# Editing a nanobody against acyl carrier protein

The target is a bacterial acyl carrier protein: MADIETRVKEIIAEQLKVDDVANVTNEASFIDDLGADSLDTVQLIMELESEFDIEIPDEESTKIKTVQDAIDFIKANAK

The starting nanobody, numbered sequentially along its chain: QVQLQESGGGLVQAGGSLRLSCAASGTTFRIPEMGWYRQAPGKERELVASILYFGGTNYADSVKGRFTISRDNAKNTVYLQMNSLKPEDTAVYYCAVLVLIDSRYGETEWYWGQGTQVTVSS

A model of the two together, with the target as the first chain:
Amino acid sequence: MADIETRVKEIIAEQLKVDDVANVTNEASFIDDLGADSLDTVQLIMELESEFDIEIPDEESTKIKTVQDAIDFIKANAK
Amino acid sequence: QVQLQESGGGLVQAGGSLRLSCAASGTTFRIPEMGWYRQAPGKERELVASILYFGGTNYADSVKGRFTISRDNAKNTVYLQMNSLKPEDTAVYYCAVLVLIDSRYGETEWYWGQGTQVTVSS
């Protein structure tokens, strides 16, 4: 299994249709830098939940705005 | 299936305030976008304000600074606080929500409330 950072970046690139995964930098904002709209961000959160078999409460999901935020949350909560 | 329950309309004097509410039920998915539209007699329906799941907002120029949209994600409820109301704000106000109906393919559908009358007298 690829490490969490690699798996998270692959999911983000796929869901947000980023051609080159190298552009999915840790500092990138989903909305401001990667071009996500609201549907994209909702789908991304749900795909992360499915891939890592976790639940992300609404309070926590609205704080996940960058690639690093997603990595940090998954590392703290993944089984 | 998805149901919208609107409330808060009515008759108010110019300069007054009203607060609209709309609760969405019948979906377990997060709602990517919620909003309020209005239609005055003889006019096309127009966006008043919208709000995204993550909090981004959009307002019609005619209501900026006077109206505030907000949402409660836990209750799937959207609100419109309308201050400094003018006779020109008189319209039927419709709640609208974009609902995810197929998470695998990202398929969505807009659902509309029945509308609530707002009347601002001079």

Every structure and outcome here is a computed prediction, and none has been tested in the lab.

## Trial 1: Tyr53 to Asp and Tyr105 to His

With Tyr53 to Asp in CDR2 and Tyr105 to His in CDR3, the nanobody is predicted to bind far more weakly than its parent, the best design so far. Tyr53 lies against the target's Val42, Asp58 and Thr62, hydrogen bonds to Asp58 and Ser61, and reaches Ser38 through a backbone hydrogen bond. Tyr105 only grazes the target's Gln43. The variant has no reliable docked structure, and this trial alone cannot separate the edits.

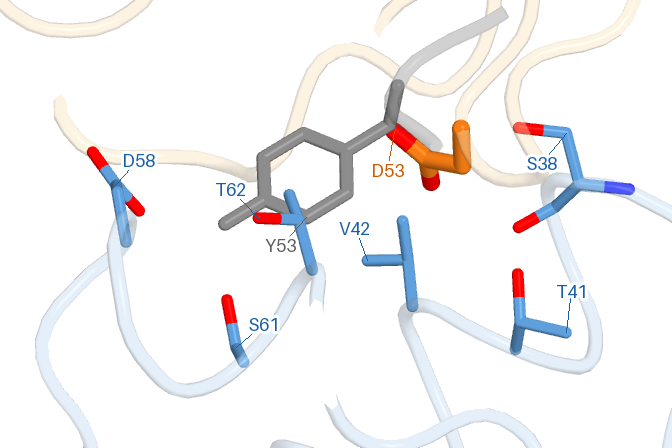
Tyr53 to Asp laid onto the parent's pose near Val42, Asp58 and Ser61, with the old side chain gray, the new one orange and target residues blue. Each close-up shows one of several predicted models, with close polar atoms joined by dashes; the description keeps to bonds found in a majority of the models.

## Trial 2: Tyr53 to Asp

Tyr53 to Asp alone is also predicted to bind far more weakly, so the previous result needs no help from His105. Again no dependable pose emerges. Aspartate probably fails to fill the ring's space against the target's Val42, and it would bring a negative charge toward the target's Asp58.

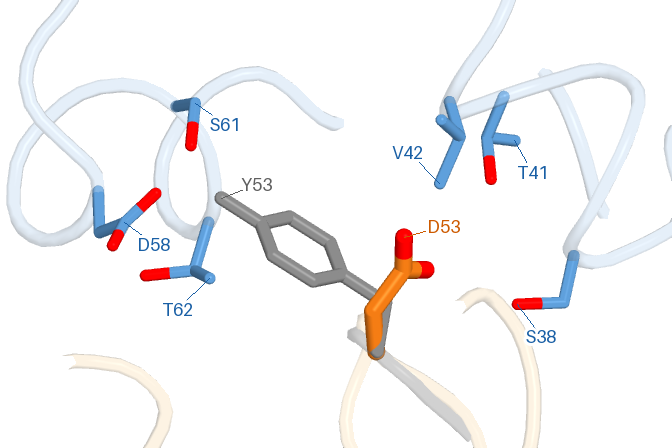
Tyr53 to Asp laid onto the parent's pose, with the target's Ser38, Val42, Asp58 and Thr62.

## Trial 3: Arg30 to Lys and Leu52 to His

Pairing Arg30 to Lys in CDR1 with Leu52 to His in CDR2 gives weaker predicted binding and an uncertain pose. Arg30 forms salt bridges with the target's Glu49 and Asp58, hydrogen bonds to the backbone of Ile56 and rests on Val42. Lysine keeps the charge but lacks the broad guanidinium group that can serve several partners at once. That may matter, though histidine replacing Leu52 beside the target's Ser38 could also be responsible.

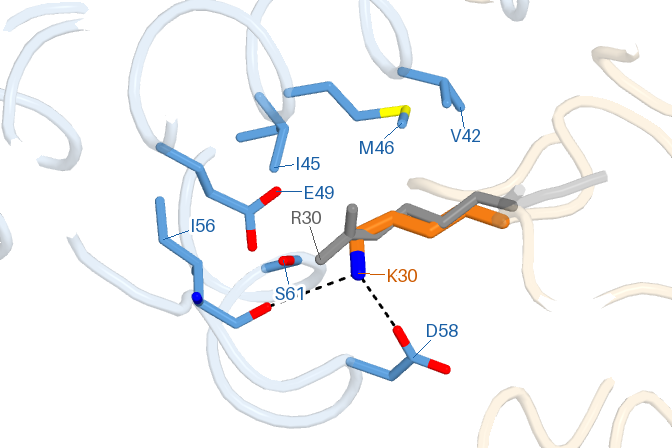
Arg30 to Lys, with the target's Val42, Glu49, Ile56 and Asp58.

## Trial 4: Leu52 to Ile

Leu52 to Ile is predicted to bind about as tightly as the parent, and is not kept. Isoleucine sits against the target's Ser38 as leucine does. Nearby, Ser38 gains a hydrogen bond from the binder's Glu33 and loses the one from the Pro32 backbone, while the binder's Tyr53 and Phe54 come away from Thr62. The gains and losses may simply cancel.

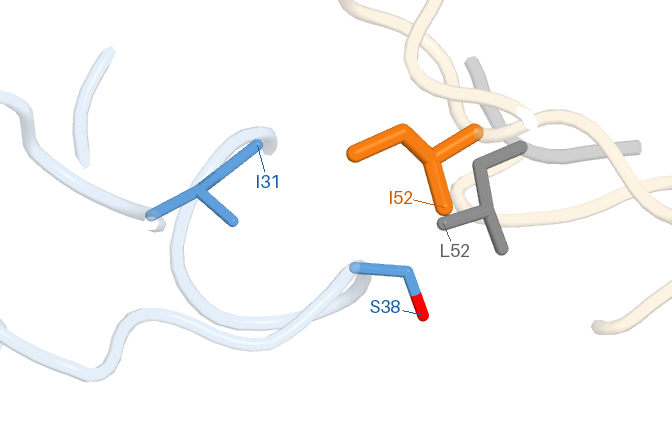
Leu52 to Ile beside the target's Ile31 and Ser38.

## Trial 5: Arg30 to Asn

Changing Arg30 to Asn produces a design predicted to bind far more weakly, with no trustworthy placement on the target. Asparagine can hydrogen bond, but it is short and neutral. It cannot make salt bridges to the target's Glu49 and Asp58, and probably falls short of the Ile56 backbone.

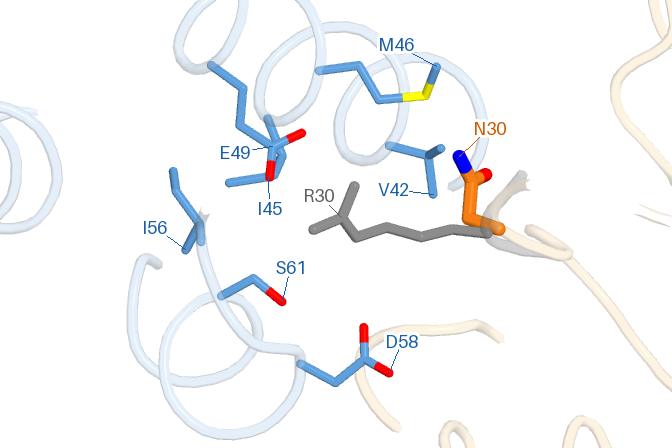
Arg30 to Asn laid onto the parent's pose, near the target's Glu49, Ile56 and Asp58.

## Trial 6: Thr108 to Ala

Thr108 to Ala in CDR3 leaves predicted binding essentially unchanged, so the starting design remains the parent. Both side chains touch the target's Leu39. A methyl group seems enough for this hydrophobic contact, with threonine's hydroxyl adding little.

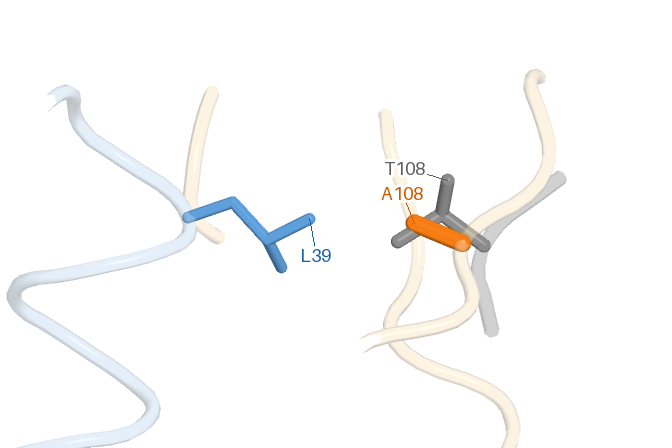
Thr108 to Ala next to the target's Leu39.

## Trial 7: Phe54 to Gln and Gly106 to Gln

With Phe54 to Gln in CDR2 and Gly106 to Gln in CDR3, the nanobody is predicted to bind more tightly, and it becomes the new parent. Phe54 lies against the target's Thr41, Ile45, Ser61 and Thr62. Glutamine keeps the Thr62 contact and trades the other packing for hydrogen bonds to the backbone of Ser61 and Ile64. Its amide can satisfy polar backbone groups, which a phenyl ring cannot.

At position 106, glycine only brushes the target's Leu39 and Gln43, whereas glutamine settles against Gln43. Either edit, or both, could account for the gain.

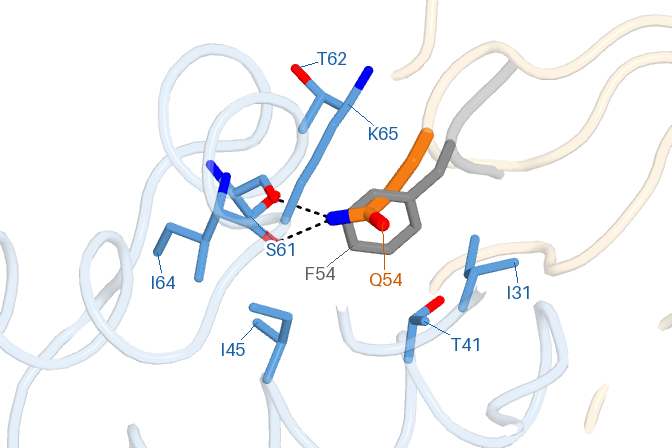
Phe54 to Gln among the target's Thr41, Ile45, Ser61, Thr62 and Ile64.

## Trial 8: Arg30 to Asn

On the new parent, Arg30 to Asn is once more predicted to bind far more weakly. The parent's arginine still links the target's Glu49, Asp58 and Ile56, and the variant again has no convincing pose. The added glutamines apparently cannot make up for losing that network.

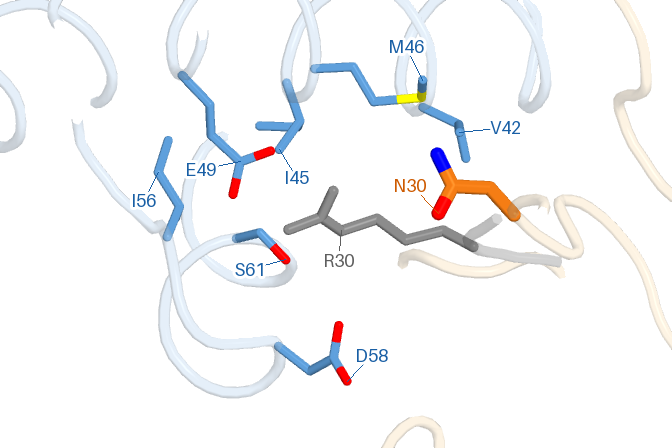
Arg30 to Asn laid onto the parent's pose, with the target's Val42, Glu49, Ile56 and Asp58.

## Trial 9: Pro32 to Ile

Predicted binding is far weaker after Pro32 to Ile in CDR1, and the docking becomes unreliable. Proline nestles against the target's Ser38, Leu39 and Val42, with a backbone hydrogen bond to Ser38. Isoleucine is hydrophobic too, but it has a different shape and lacks the ring that restrains the backbone. The loop may need that restraint to fit.

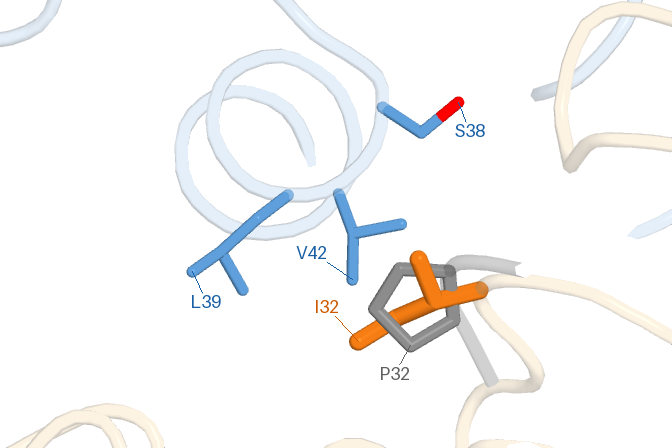
Pro32 to Ile beside the target's Ser38, Leu39 and Val42.

## Trial 10: Gln54 to Lys

The Gln54 to Lys variant is predicted to bind far more weakly and has no well-defined pose. Lysine would replace the neutral amide that bonds to the target's Ser61 and Ile64 backbone with a longer, positive side chain near the target's Lys65. Charge repulsion or poor fit could be the cause. Although the target is acidic overall, a positive charge does not suit every patch.

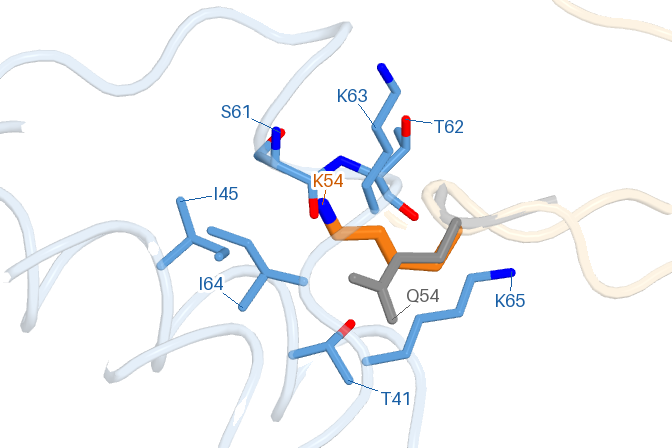
Gln54 to Lys laid onto the parent's pose, near the target's Ser61, Ile64 and Lys65.

## Trial 11: Ser103 to Tyr

Ser103 to Tyr in CDR3 is predicted to bind more weakly. Serine makes a backbone hydrogen bond to the target's Gln43. Tyrosine instead lies on Met46 and hydrogen bonds to both the side chain and backbone of Glu47. Over in CDR2, however, Tyr53 loses its backbone bond to the target's Ser38, and Gln54 loses its bond to Ser61. The large ring may shift the whole nanobody, costing more than it gains locally.

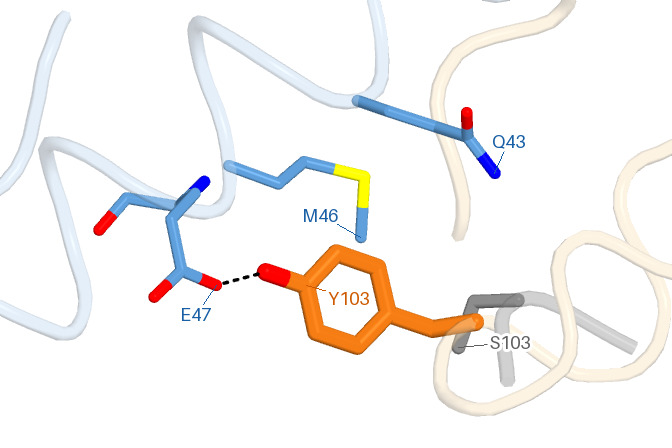
Ser103 to Tyr, with the target's Gln43, Met46 and Glu47.

## Trial 12: Tyr53 to Ala

Trimming Tyr53 to Ala makes predicted binding far weaker and leaves the pose unresolved. Alanine removes the ring that covers the target's Val42 and Thr62, along with the hydroxyl available to Asp58 and Ser61. Since it adds no charge, repulsion is probably not the whole story for the earlier aspartate. Loss of the tyrosine's own contacts would explain both results.

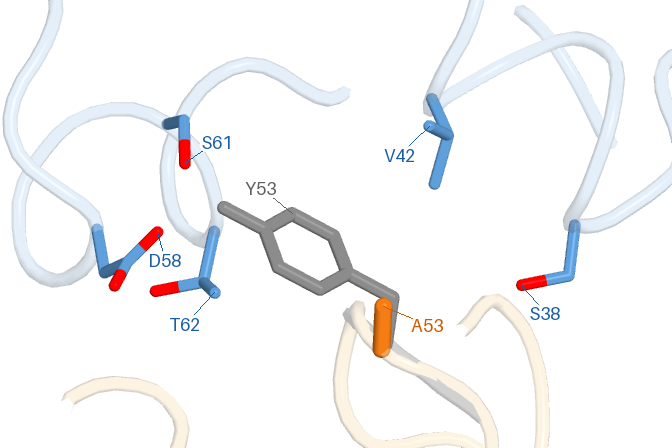
Tyr53 to Ala laid onto the parent's pose, with the target's Val42, Asp58, Ser61 and Thr62.

## Trial 13: Leu52 to Thr

Leu52 to Thr is predicted to bind more tightly and is carried forward. The smaller, more polar threonine still touches the target's Ser38, which now hydrogen bonds to the binder's Glu33 instead of the backbones of Pro32 and Tyr53. Tyr53 also exchanges its hydrogen bond to the target's Ser61 for packing.

Threonine may suit this polar neighborhood better than leucine. Still, the Glu33 bond also appeared with isoleucine, without a gain, so the contacts do not fully explain the result.

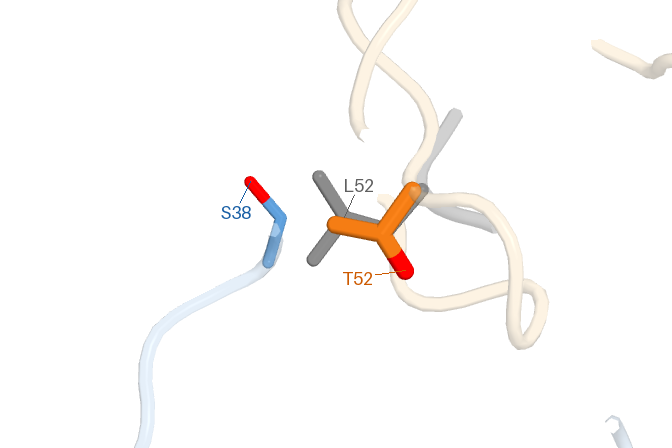
Leu52 to Thr next to the target's Ser38.

## Trial 14: Gln54 to Glu and Leu100 to Tyr

Together, Gln54 to Glu and Leu100 to Tyr in CDR3 are predicted to bind far more weakly, and no credible pose is found. Glutamate has glutamine's shape but cannot donate hydrogen bonds to backbone carbonyls, such as those of the target's Ser61 and Ile64. Tyrosine may be too bulky where leucine meets the target's Met46. Neither edit is tried alone, so the cause remains open.

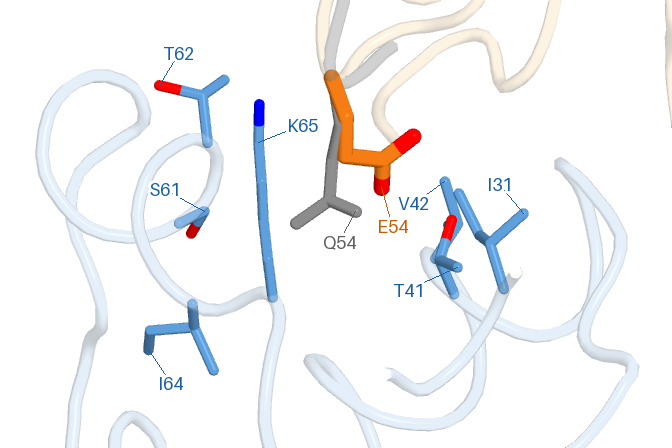
Gln54 to Glu laid onto the parent's pose, near the target's Ser61, Thr62, Ile64 and Lys65.

## Trial 15: Thr108 to Ala

This time Thr108 to Ala is predicted to bind more tightly, and it joins the parent. Alanine again keeps threonine's contact with the target's Leu39, so the contacts offer no explanation. The edit made no real difference in trial 6, which suggests that its value may depend on the changes adopted since.

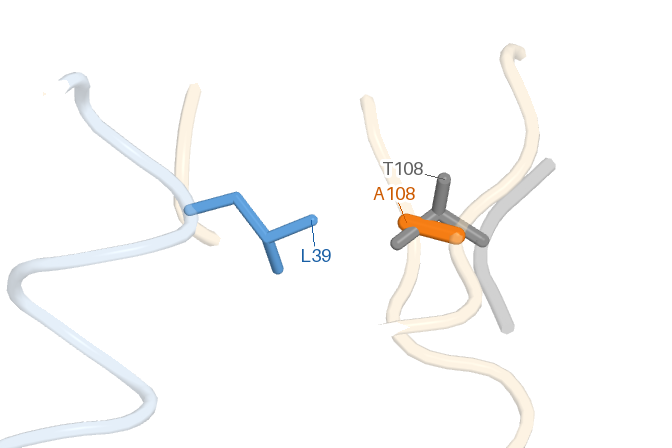
Thr108 to Ala beside the target's Leu39.

## Trial 16: Pro32 to Ala

Pro32 to Ala is predicted to bind far more weakly, with no secure pose. In this parent, proline has already lost its backbone hydrogen bond but still fits against the target's Ser38, Leu39 and Val42. With both a larger and a smaller hydrophobic replacement faring badly, proline's particular shape or rigidity is the likely requirement.

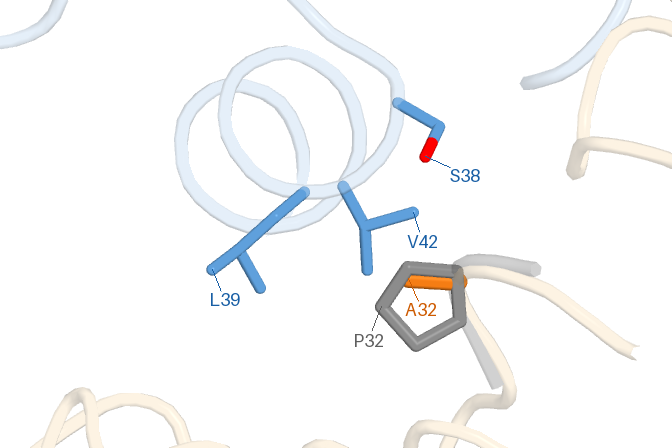
Pro32 to Ala, with the target's Ser38, Leu39 and Val42.

## What this target wants

The best design comes from trial 15 and carries Leu52 to Thr, Phe54 to Gln, Gly106 to Gln and Thr108 to Ala. It is predicted to bind far more tightly than the start, though its modelled interface is only moderately certain.

Its sequence is: QVQLQESGGGLVQAGGSLRLSCAASGTTFRIPEMGWYRQAPGKERELVASITYQGGTNYADSVKGRFTISRDNAKNTVYLQMNSLKPEDTAVYYCAVLVLIDSRYQEAEWYWGQGTQVTVSS

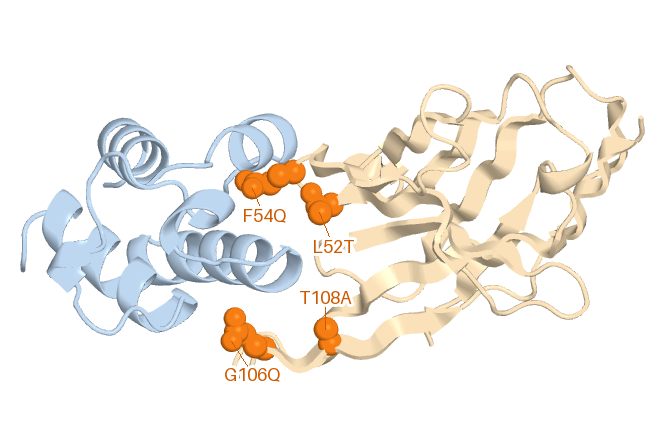
The final complex, with the target pale blue, the binder pale orange and side chains that differ from the start as orange spheres.

The predictions favor keeping three binder residues that converge on the target's Val42. Arg30 supplies a long, positive side chain for Glu49, Asp58 and the Ile56 backbone. Pro32 provides a rigid ring against Ser38 and Leu39. Tyr53 combines aromatic packing with a hydrogen bond to Asp58.

Around that core, they favor small side chains at binder positions 52 and 108, with threonine by the target's Ser38 and alanine by Leu39. They also favor the glutamines at 54 and 106, judged only as a pair. In the final model, Gln54 bonds to the target's Ser61 and Ile64 backbone, while Gln106 rests on Gln43 and bonds to Lys17. The binder's Phe29 and Leu100 cover the target's Met46, though neither is tested alone.

The predictions argue against shortening Arg30 or Tyr53, replacing Pro32, or putting a bulky ring at 103. They also discourage charge at 54, more clearly for lysine than for glutamate.